Interviewer: A proline, the second of two in a row, sits in a loop of our target, a lysozyme from Alphaproteobacteria. Facing it is a 94-residue minibinder.

The target sequence is: MKMSTEGLIALIGHEAIVLSRYRDTRGVWTIGVGHTKEAGGLDPESFADRLSLPEAVELLRTDIARYESEVRDAVSVPLQQHEFDALVSFHYNTGAIARATLTETLNAGNRVLAGEQFLNWLKPPAIRRRREAEHALFLTGAYPAPLATLYPADGEGRVLWAEGIQVDTRAILSMAANGGAAA

The starting binder is: MTPEEVRRRANDLYERQMREADDILDELQEDEDNVDHDAFDEAEREWERELTRELKEFLSSLPGAEVREEDADGDKKVIVQVPGFPKLTRTIRR

Predicted structure:
């Protein structure tokens, strides 16, 4: 089972898009749609250039394959597509699918309680809206609007959070599907 | 103050808020299953109001700043416009 197109749209919307390298709140070098050295491939610390939007999407597609596999390995009950998408989105942010109580609850067959348990994962505080969206997606199949935010970085590894712009995520995915030919 | 200094100071306020909020959450939550949701909701609203207040105070001290507040479906929307800078929009729940 793989994340759907709508799931990928939701995930990009939950993540910041930052096309130049930056350090997150814990000092971890990051680029694109949440990509870090731990994911393998490109090392953001040594990548001084700017990604294109298609490159950022391709990096994300590569990065999520591991998270998809880990969700499949951790969950022992059948999943609807929207349930899988929510769990991959949760796992991409937390890394916690194997240890989370919601996974144990889900495997015991209590989907409603498992969905509620998304709401216990509240660090950092700005993440609450994402948890609420993932909770709603898991329980009801309601996908968020296809919008994402693109942020500049200041060239010293800091994101300029006041300067984000909203972009159409479907348009971004269309660009990536064309193999970056429009670059 | 230069445009770069304005942007940096606004980002410093954001980063300080995130550190403070993370400390509060550490006090309210021992693990994933042990959350006082009412206490967390109140703390979250307070730091959102405080960040918005600090950003509004800073930005409205700049030449030509305009501030307006609107209702947004039960929430409060605070909008600050400063010539030459991106518009700040913040939504405060309830």
């Amino acid at each position: 089972m793989k994340m759907s197109t709508e799931g990928l749209i939701a995930l990009i919307g939950h993540e910041a898009i930052v096309l130049s390298r930056y350090r997150d709140t814990r000092g971890v070098w990051t680029i694109g749609v949440g990509h870090t050295k731990e994911a393998g491939g490109l090392d953001p610390e040594s990548f001084a250039d700017r990604l294109s939007l298609p490159e950022a999407v391709e990096l994300l597609r590569t990065d999520i394959a591991r998270y998809e596999s880990e969700v499949r390995d951790a969950v022992s009950v059948p999943l609807q597509q929207h349930e899988f998408d929510a769990l991959v989105s949760f796992h991409y942010n937390t890394g916690a699918i194997a240890r989370a109580t919601l996974t144990e609850t889900l495997n015991a067959g209590n989907r409603v309680l498992a969905g509620e348990q998304f709401l216990n994962w509240l660090k950092p505080p700005a993440i609450r809206r994402r948890r609420e969206a993932e909770h709603a997606l898991f329980l009801t199949g309601a996908y968020p609007a296809p919008l994402a935010t693109l942020y500049p970085a200041d060239g010293e590894g800091r994101v300029l959070w006041a300067e984000g712009i909203q972009v159409d995520t479907r348009a971004i995915l269309s660009m990536a599907a064309n193999g970056g030919a429009a670059a | 103050m230069t445009p770069e200094e304005v942007r940096r100071r606004a980002n410093d306020l954001y980063e300080r808020q995130m550190r403070e909020a993370d400390d509060i959450l550490d006090e309210l939550q021992e693990d994933e299953d042990n959350v006082d949701h009412d206490a967390f909701d109140e703390a979250e609203r307070e730091w959102e109001r405080e960040l918005t207040r600090e950003l509004k105070e800073f930005l409205s001290s700049l030449p030509g700043a305009e501030v307006r507040e609107e209702d947004a479906d039960g929430d409060k929307k605070v909008i600050v416009q400063v010539p030459g800078f991106p518009k700040l929009t913040r939504t405060i729940r309830r």

How do they meet?

Designer: Every structure and binding effect here is computed, not measured. The binder's first helix runs past target R158 to E163 and reaches that proline, P125. The following loop and second helix lie against target T101 and the stretch from L119 to R128.

Interviewer: What happens with F40P and E44D in the binder's second helix?

Designer: That design scores below the start, which remains the running best. Binder F40 rests against target L122 and R128, and binder E44 forms a salt bridge with that arginine. The variant cannot be placed reliably, so I can only infer that proline disturbs the helix, or that the shorter aspartate reaches less well.

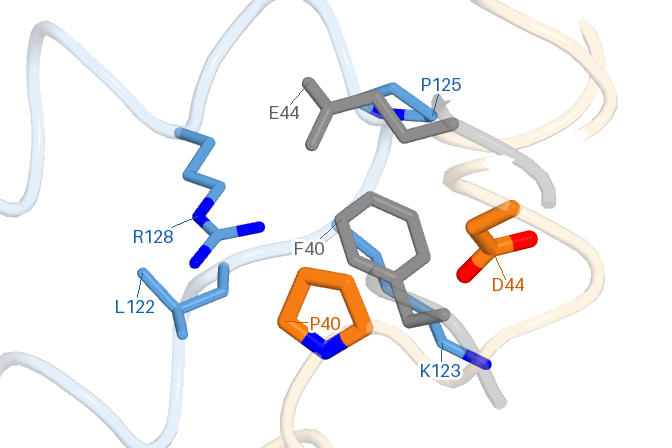
Binder mutations F40P and E44D, with old side chains in gray, new ones in orange, and target L122, K123, P125 and R128 in blue. Dashes in these pictures mark polar contacts in a single prediction; the description keeps to bonds found in a majority of the models.

Interviewer: And M18W, in the first helix?

Designer: It comes out ahead in the prediction and becomes the running best. Methionine only grazes target P125, whereas tryptophan lies against target T25, P124 and P125 and hydrogen-bonds to the P125 backbone. Aromatic faces stack well on proline rings, which probably explains the gain. Binder F40 also picks up target K123, and binder W47 picks up target A126.

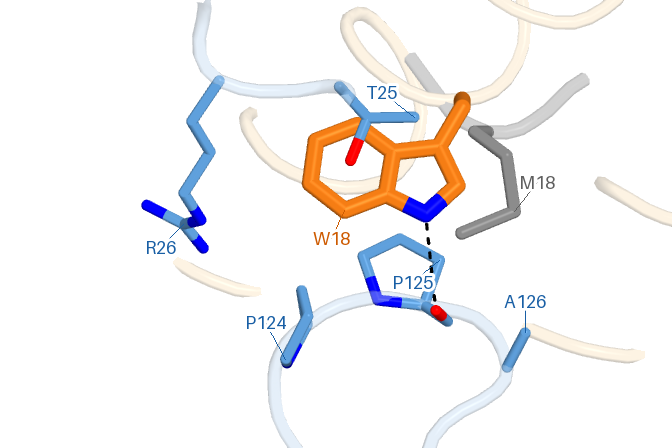
M18W beside target T25, P124, P125 and A126.

Interviewer: How about R19P with H37E?

Designer: The pair scores far below the running best. Binder R19 hydrogen-bonds to the backbone of target T25, while binder H37 touches target L119 and hydrogen-bonds to N120. No dependable arrangement emerges for the variant. Proline cannot donate that hydrogen bond and may bend the first helix, but losing the histidine could matter too.

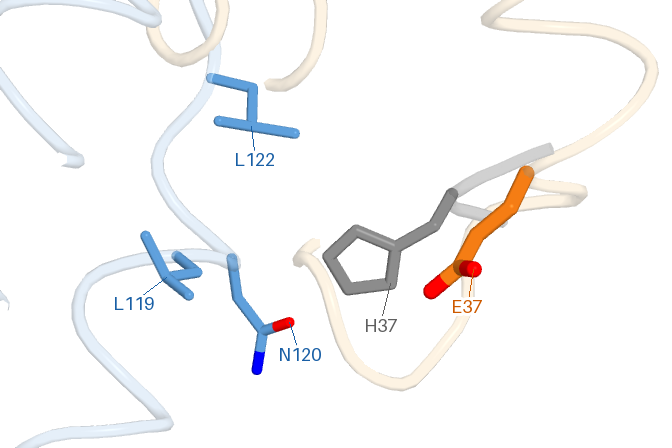
H37E, overlaid on the earlier design's pose, near target L119, N120 and L122.

Interviewer: What do W18A and D41E do?

Designer: They are predicted to be very damaging. Binder W18 covers target T25, P124 and P125, while binder D41 only brushes target R128. The new contacts are uncertain. Shrinking the large ring to a methyl group seems the likelier cause, though the two mutations are not separated.

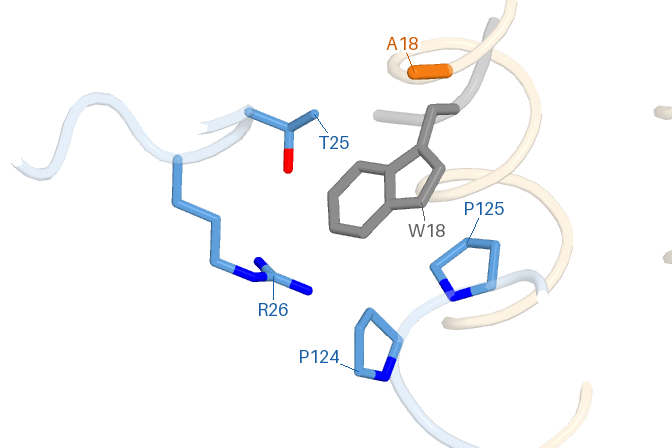
W18A with target T25, P124 and P125.

Interviewer: Suppose D41E comes with R19D and E32Y instead?

Designer: That comes out far behind in the prediction. In the binder's loop, E32 pairs with target R99 and leans on W121. Tyrosine removes its charge, and aspartate at binder position 19 cannot donate arginine's hydrogen bond to target T25. Either might hurt, but there is no trustworthy structure to consult.

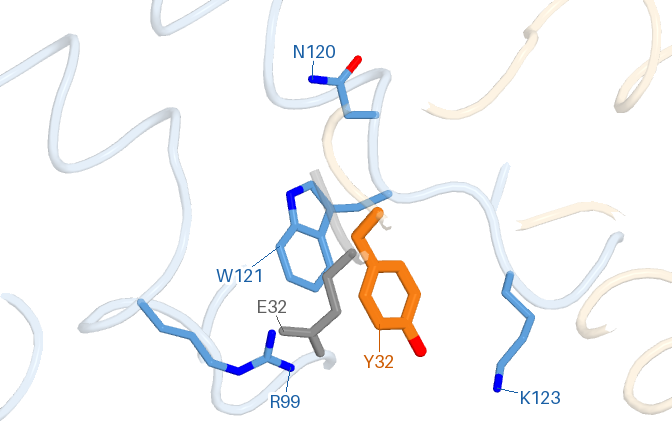
E32Y near target R99, N120 and W121.

Interviewer: What about I24T alone?

Designer: It scores far below the running best. Binder I24 has no lasting contact with the target and the variant's placement is unresolved, so contacts don't explain this. Perhaps the smaller, more polar threonine unsettles the first helix or its packing within the binder.

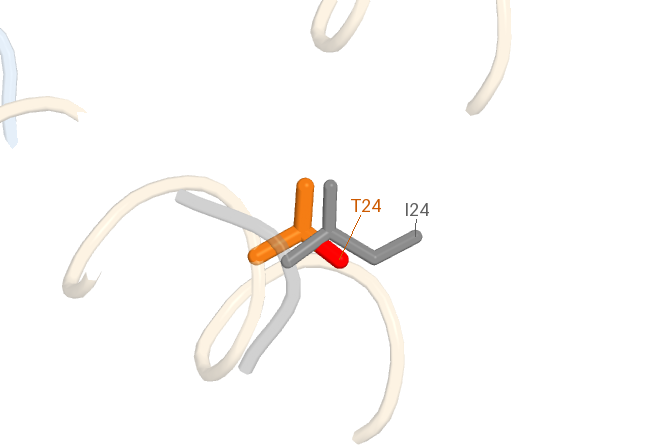
I24T, overlaid on the earlier design's pose, with no target residue near enough to draw.

Interviewer: How do R19S, A21S and D26P fare?

Designer: The prediction puts them far behind. In the running best, binder R19 bonds to target T25, binder A21 sits against target P125, and binder D26 forms a salt bridge with target K123. Where the replacements lie is unclear. Proline removes a charge, and all three mutations could weaken the helix.

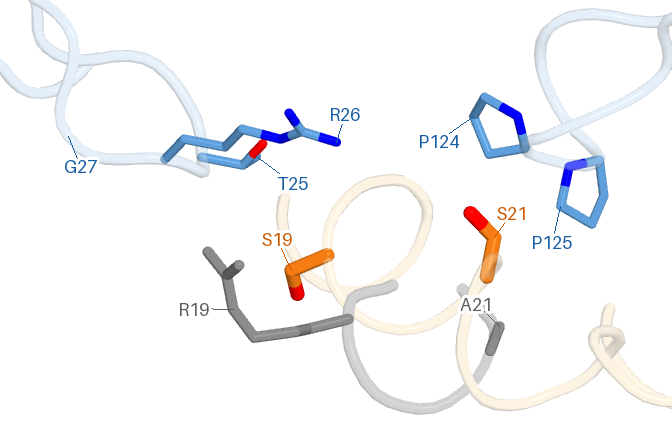
R19S and A21S beside target T25, P124 and P125.

Interviewer: And W18V, L25K and E32Q together?

Designer: This design is predicted to be severely damaging. Binder W18 and L25 both touch target P125, and the leucine also lies along target K123. With no reliable model of the variant, I can only suggest that valine covers too little, lysine meets a like charge, or glutamine forfeits the salt bridge to target R99.

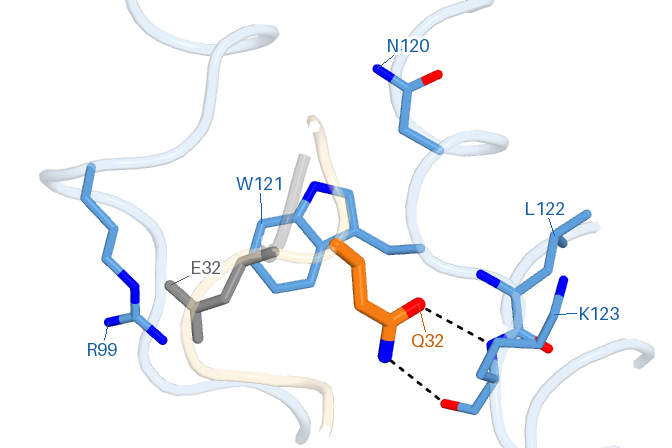
E32Q among target R99, W121 and K123.

Interviewer: What if position 18 stays aromatic, with W18Y, R19T and R93E?

Designer: The design scores far below the running best, and its position on the target is uncertain. Tyrosine may not span target T25 and both prolines as tryptophan does, and threonine may fall short of the T25 backbone. R93E removes a positive charge near target R128, which sounds helpful, but any benefit is hidden in this combination.

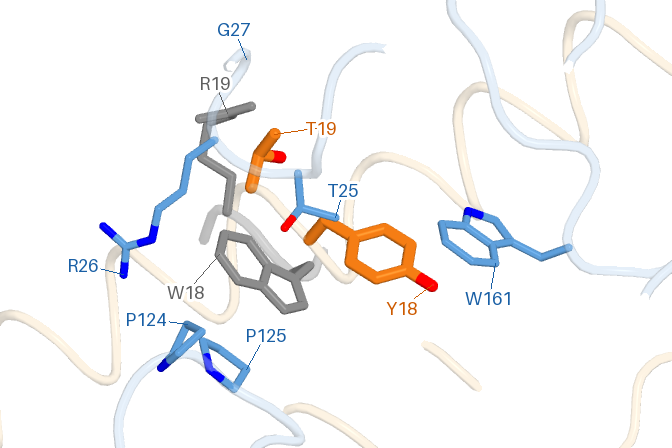
W18Y and R19T, overlaid on the earlier design's pose, near target T25, P124, P125 and W161.

Interviewer: What comes of R19I with D22S?

Designer: They finish far behind in the prediction. Isoleucine's side chain cannot keep the hydrogen bond to target T25, and serine may lose binder D22's contact with target P125. Both are inferences, since the variant has no well-defined fit.

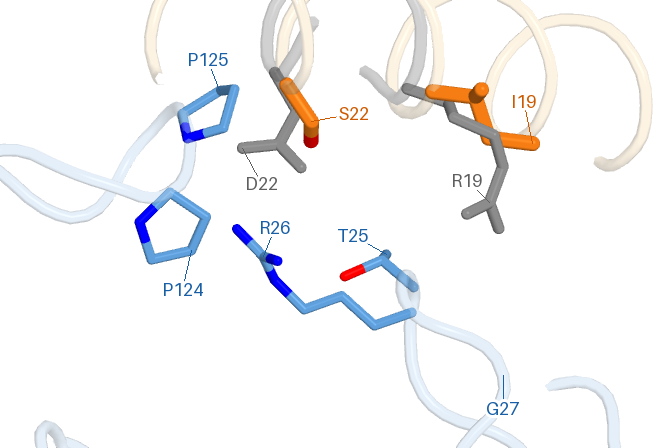
D22S and R19I, overlaid on the earlier design's pose, by target T25, P124 and P125.

Interviewer: And R8E, R19Y and E44W?

Designer: Together they are predicted to be highly damaging. Binder R8 lies near target R158, so reversing its charge looks reasonable. But binder E44 hydrogen-bonds to the backbone of target A126 and pairs with R128, a role that bulky, neutral tryptophan is unlikely to fill. The arginine that bonds to target T25 goes too, and the new contacts cannot be read.

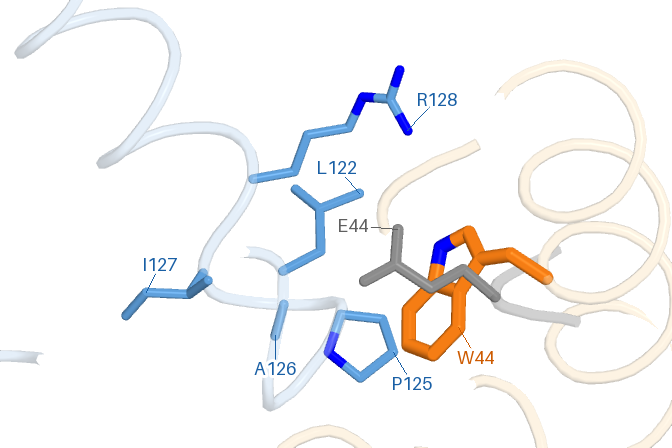
E44W beside target P125, A126 and R128.

Interviewer: Where do R19F, E32R and F40L land?

Designer: Far below the running best, with no settled placement. E32R puts a positive charge where glutamate pairs with target R99. F40L takes away the ring lying on target L122 and K123, and R19F gives up the bond to target T25. Any of them could contribute.

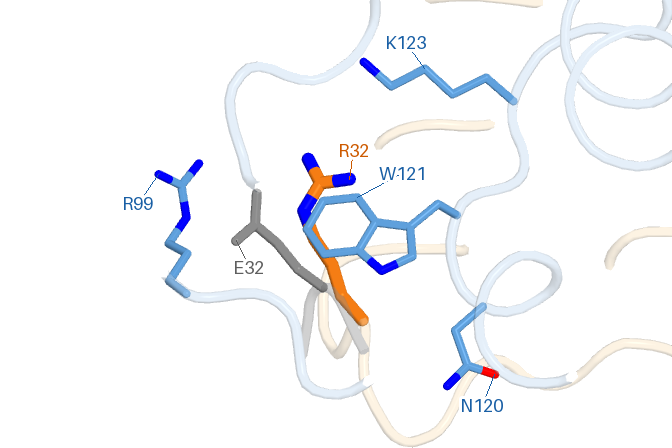
E32R with target R99, W121 and K123.

Interviewer: What about D33T, E46R and W47Y?

Designer: That design scores above the running best, and all three mutations carry forward. Binder D33 hydrogen-bonds to target T101, N120 and W121, whereas threonine holds no steady contact. However, binder E32 now bonds to both the side chain and backbone of target T101, and binder Y14 gains target A162. Binder Y47 keeps target P125 but loses A126, and position 46 has no stable contact before or after. The loop may be settling more favorably, but no single mutation can take the credit.

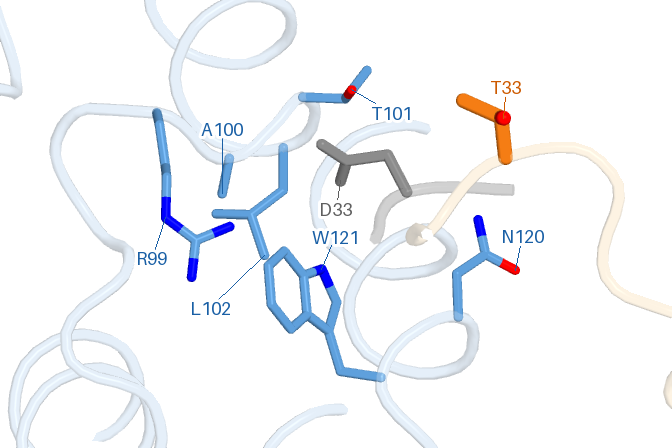
D33T near target T101, N120 and W121.

Interviewer: How do A10V and I92V do?

Designer: They come out ahead in the prediction, giving a new running best. Binder V10 just reaches target A162, where alanine has no steady contact, and position 92, in a binder strand, has none either way. Binder Q29 regains a hydrogen bond to the backbone of target N120, while binder R7 loses its packing against target E163. These small shifts don't clearly explain the gain.

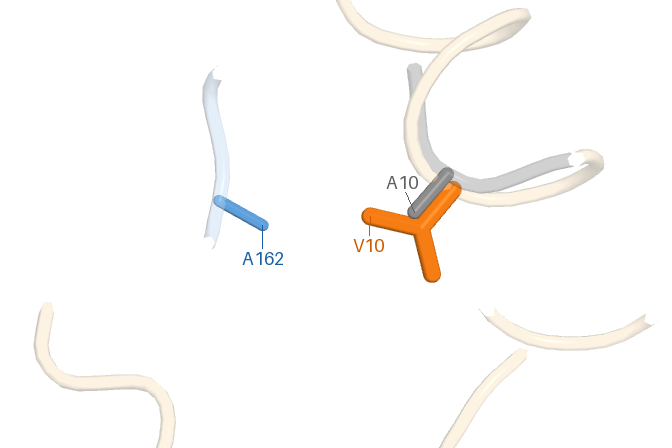
A10V beside target A162.

Interviewer: And Y14L with E44A?

Designer: The pair is predicted to be very damaging. Binder Y14 lies against target W161 and A162, and binder E44 touches target P125 and bonds to the A126 backbone. The variant cannot be positioned with confidence, but leucine lacks the flat ring and alanine lacks the hydrogen-bonding side chain, so both patches may suffer.

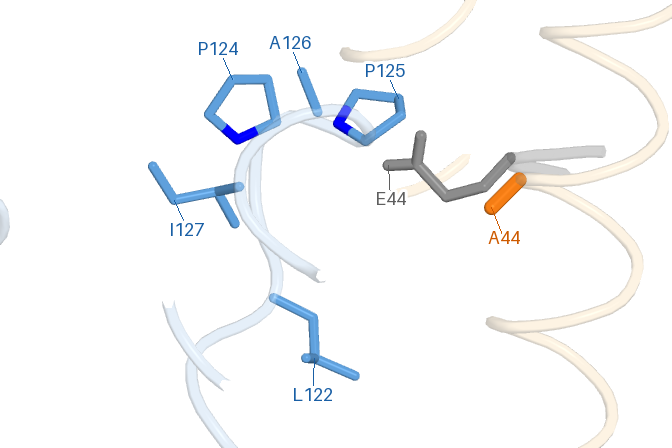
E44A near target P125, A126 and I127.

Interviewer: What does Y14F do by itself?

Designer: It is predicted to be tolerated, scoring about level, so the running best keeps tyrosine. Phenylalanine makes the same contacts with target W161 and A162. That suggests the ring does the work and the hydroxyl adds little.

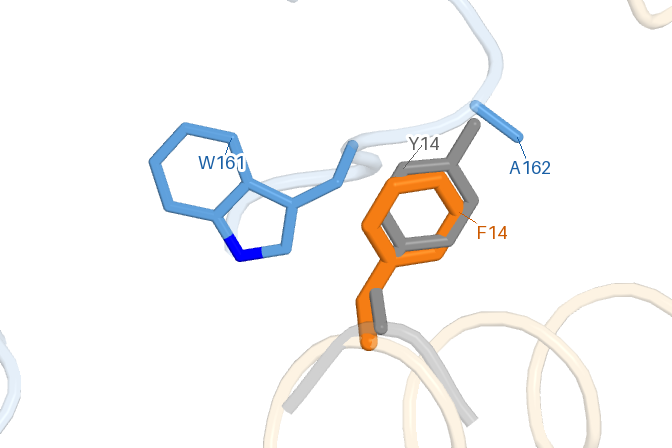
Y14F against target W161 and A162.

Interviewer: How about N11D, Y14I and Q29Y?

Designer: They score far below the running best. Binder N11 hydrogen-bonds to the backbone of target V159 and W161, and binder Q29 to that of target N120. This design replaces both amides along with the ring at position 14. Its contacts are unresolved, and the loss cannot be assigned to one mutation.

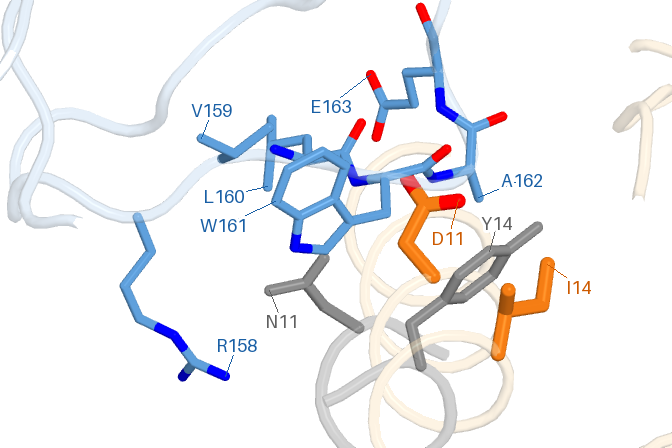
N11D and Y14I, overlaid on the earlier design's pose, by target V159, L160, W161 and A162.

Interviewer: And N11Q alone?

Designer: It comes out about even in the prediction, and asparagine stays. Glutamine still touches target L160 but loses the backbone hydrogen bonds, while binder R7 regains its packing against target E163. Those bonds may be dispensable, or the regained contact may offset them.

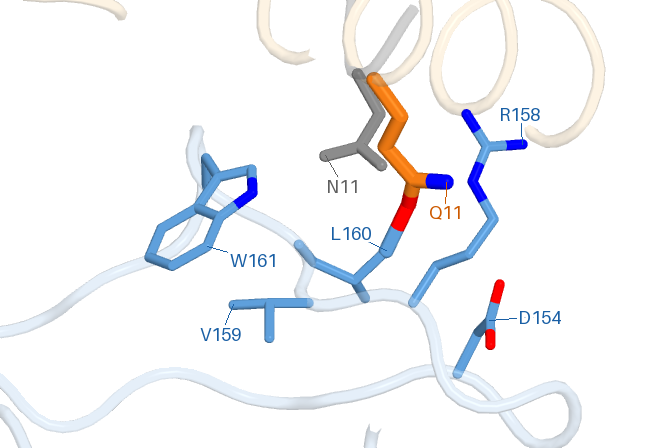
N11Q beside target V159, L160 and W161.

Interviewer: Which design is best overall?

Designer: The one carrying A10V, M18W, D33T, E46R, W47Y and I92V. It scores far above the start, and its interface is predicted with confidence.

Its sequence is: MTPEEVRRRVNDLYERQWREADDILDELQEDETNVDHDAFDEAERRYERELTRELKEFLSSLPGAEVREEDADGDKKVIVQVPGFPKLTRTVRR

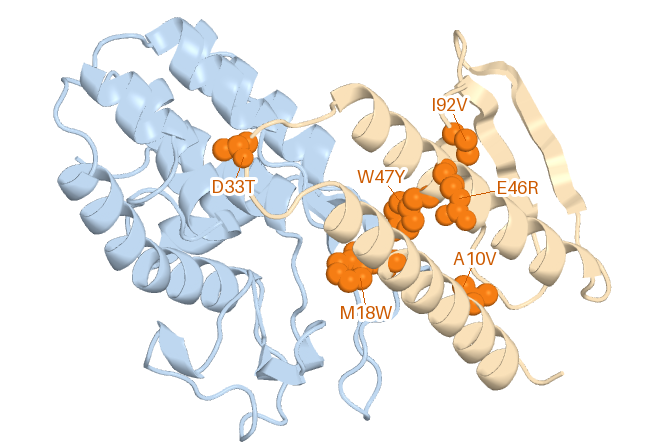
The whole final complex, with the target in pale blue, the binder in pale orange and side chains that differ from the start as orange spheres.

Interviewer: So what does this target want from a binder?

Designer: The predictions favor broad coverage of target P124 and P125. Tryptophan at binder position 18 is the one gain traced to a single mutation, and binder A21, D22, L25, E44 and Y47 also gather around P125. Against target W161, they favor an aromatic ring at binder position 14, either tyrosine or phenylalanine, with asparagine or glutamine at position 11. Binder H37 and F40 supply rings against target L119 and L122, respectively.

Around these patches, the best design sets acids against the target's basic residues: binder D12 and E15 at target R158, and binder D26 at target K123. Binder Q29, E32 and E44 hydrogen-bond to target N120, T101 and A126, respectively, though their individual worth is untested.

The predictions disfavor designs that put proline in the helices, shrink binder W18, or replace binder R19, E32 or E44, with the caution that those mutations all come in combinations. They also favor keeping isoleucine at binder position 24, where threonine is very costly even though the position has no steady contact with the target.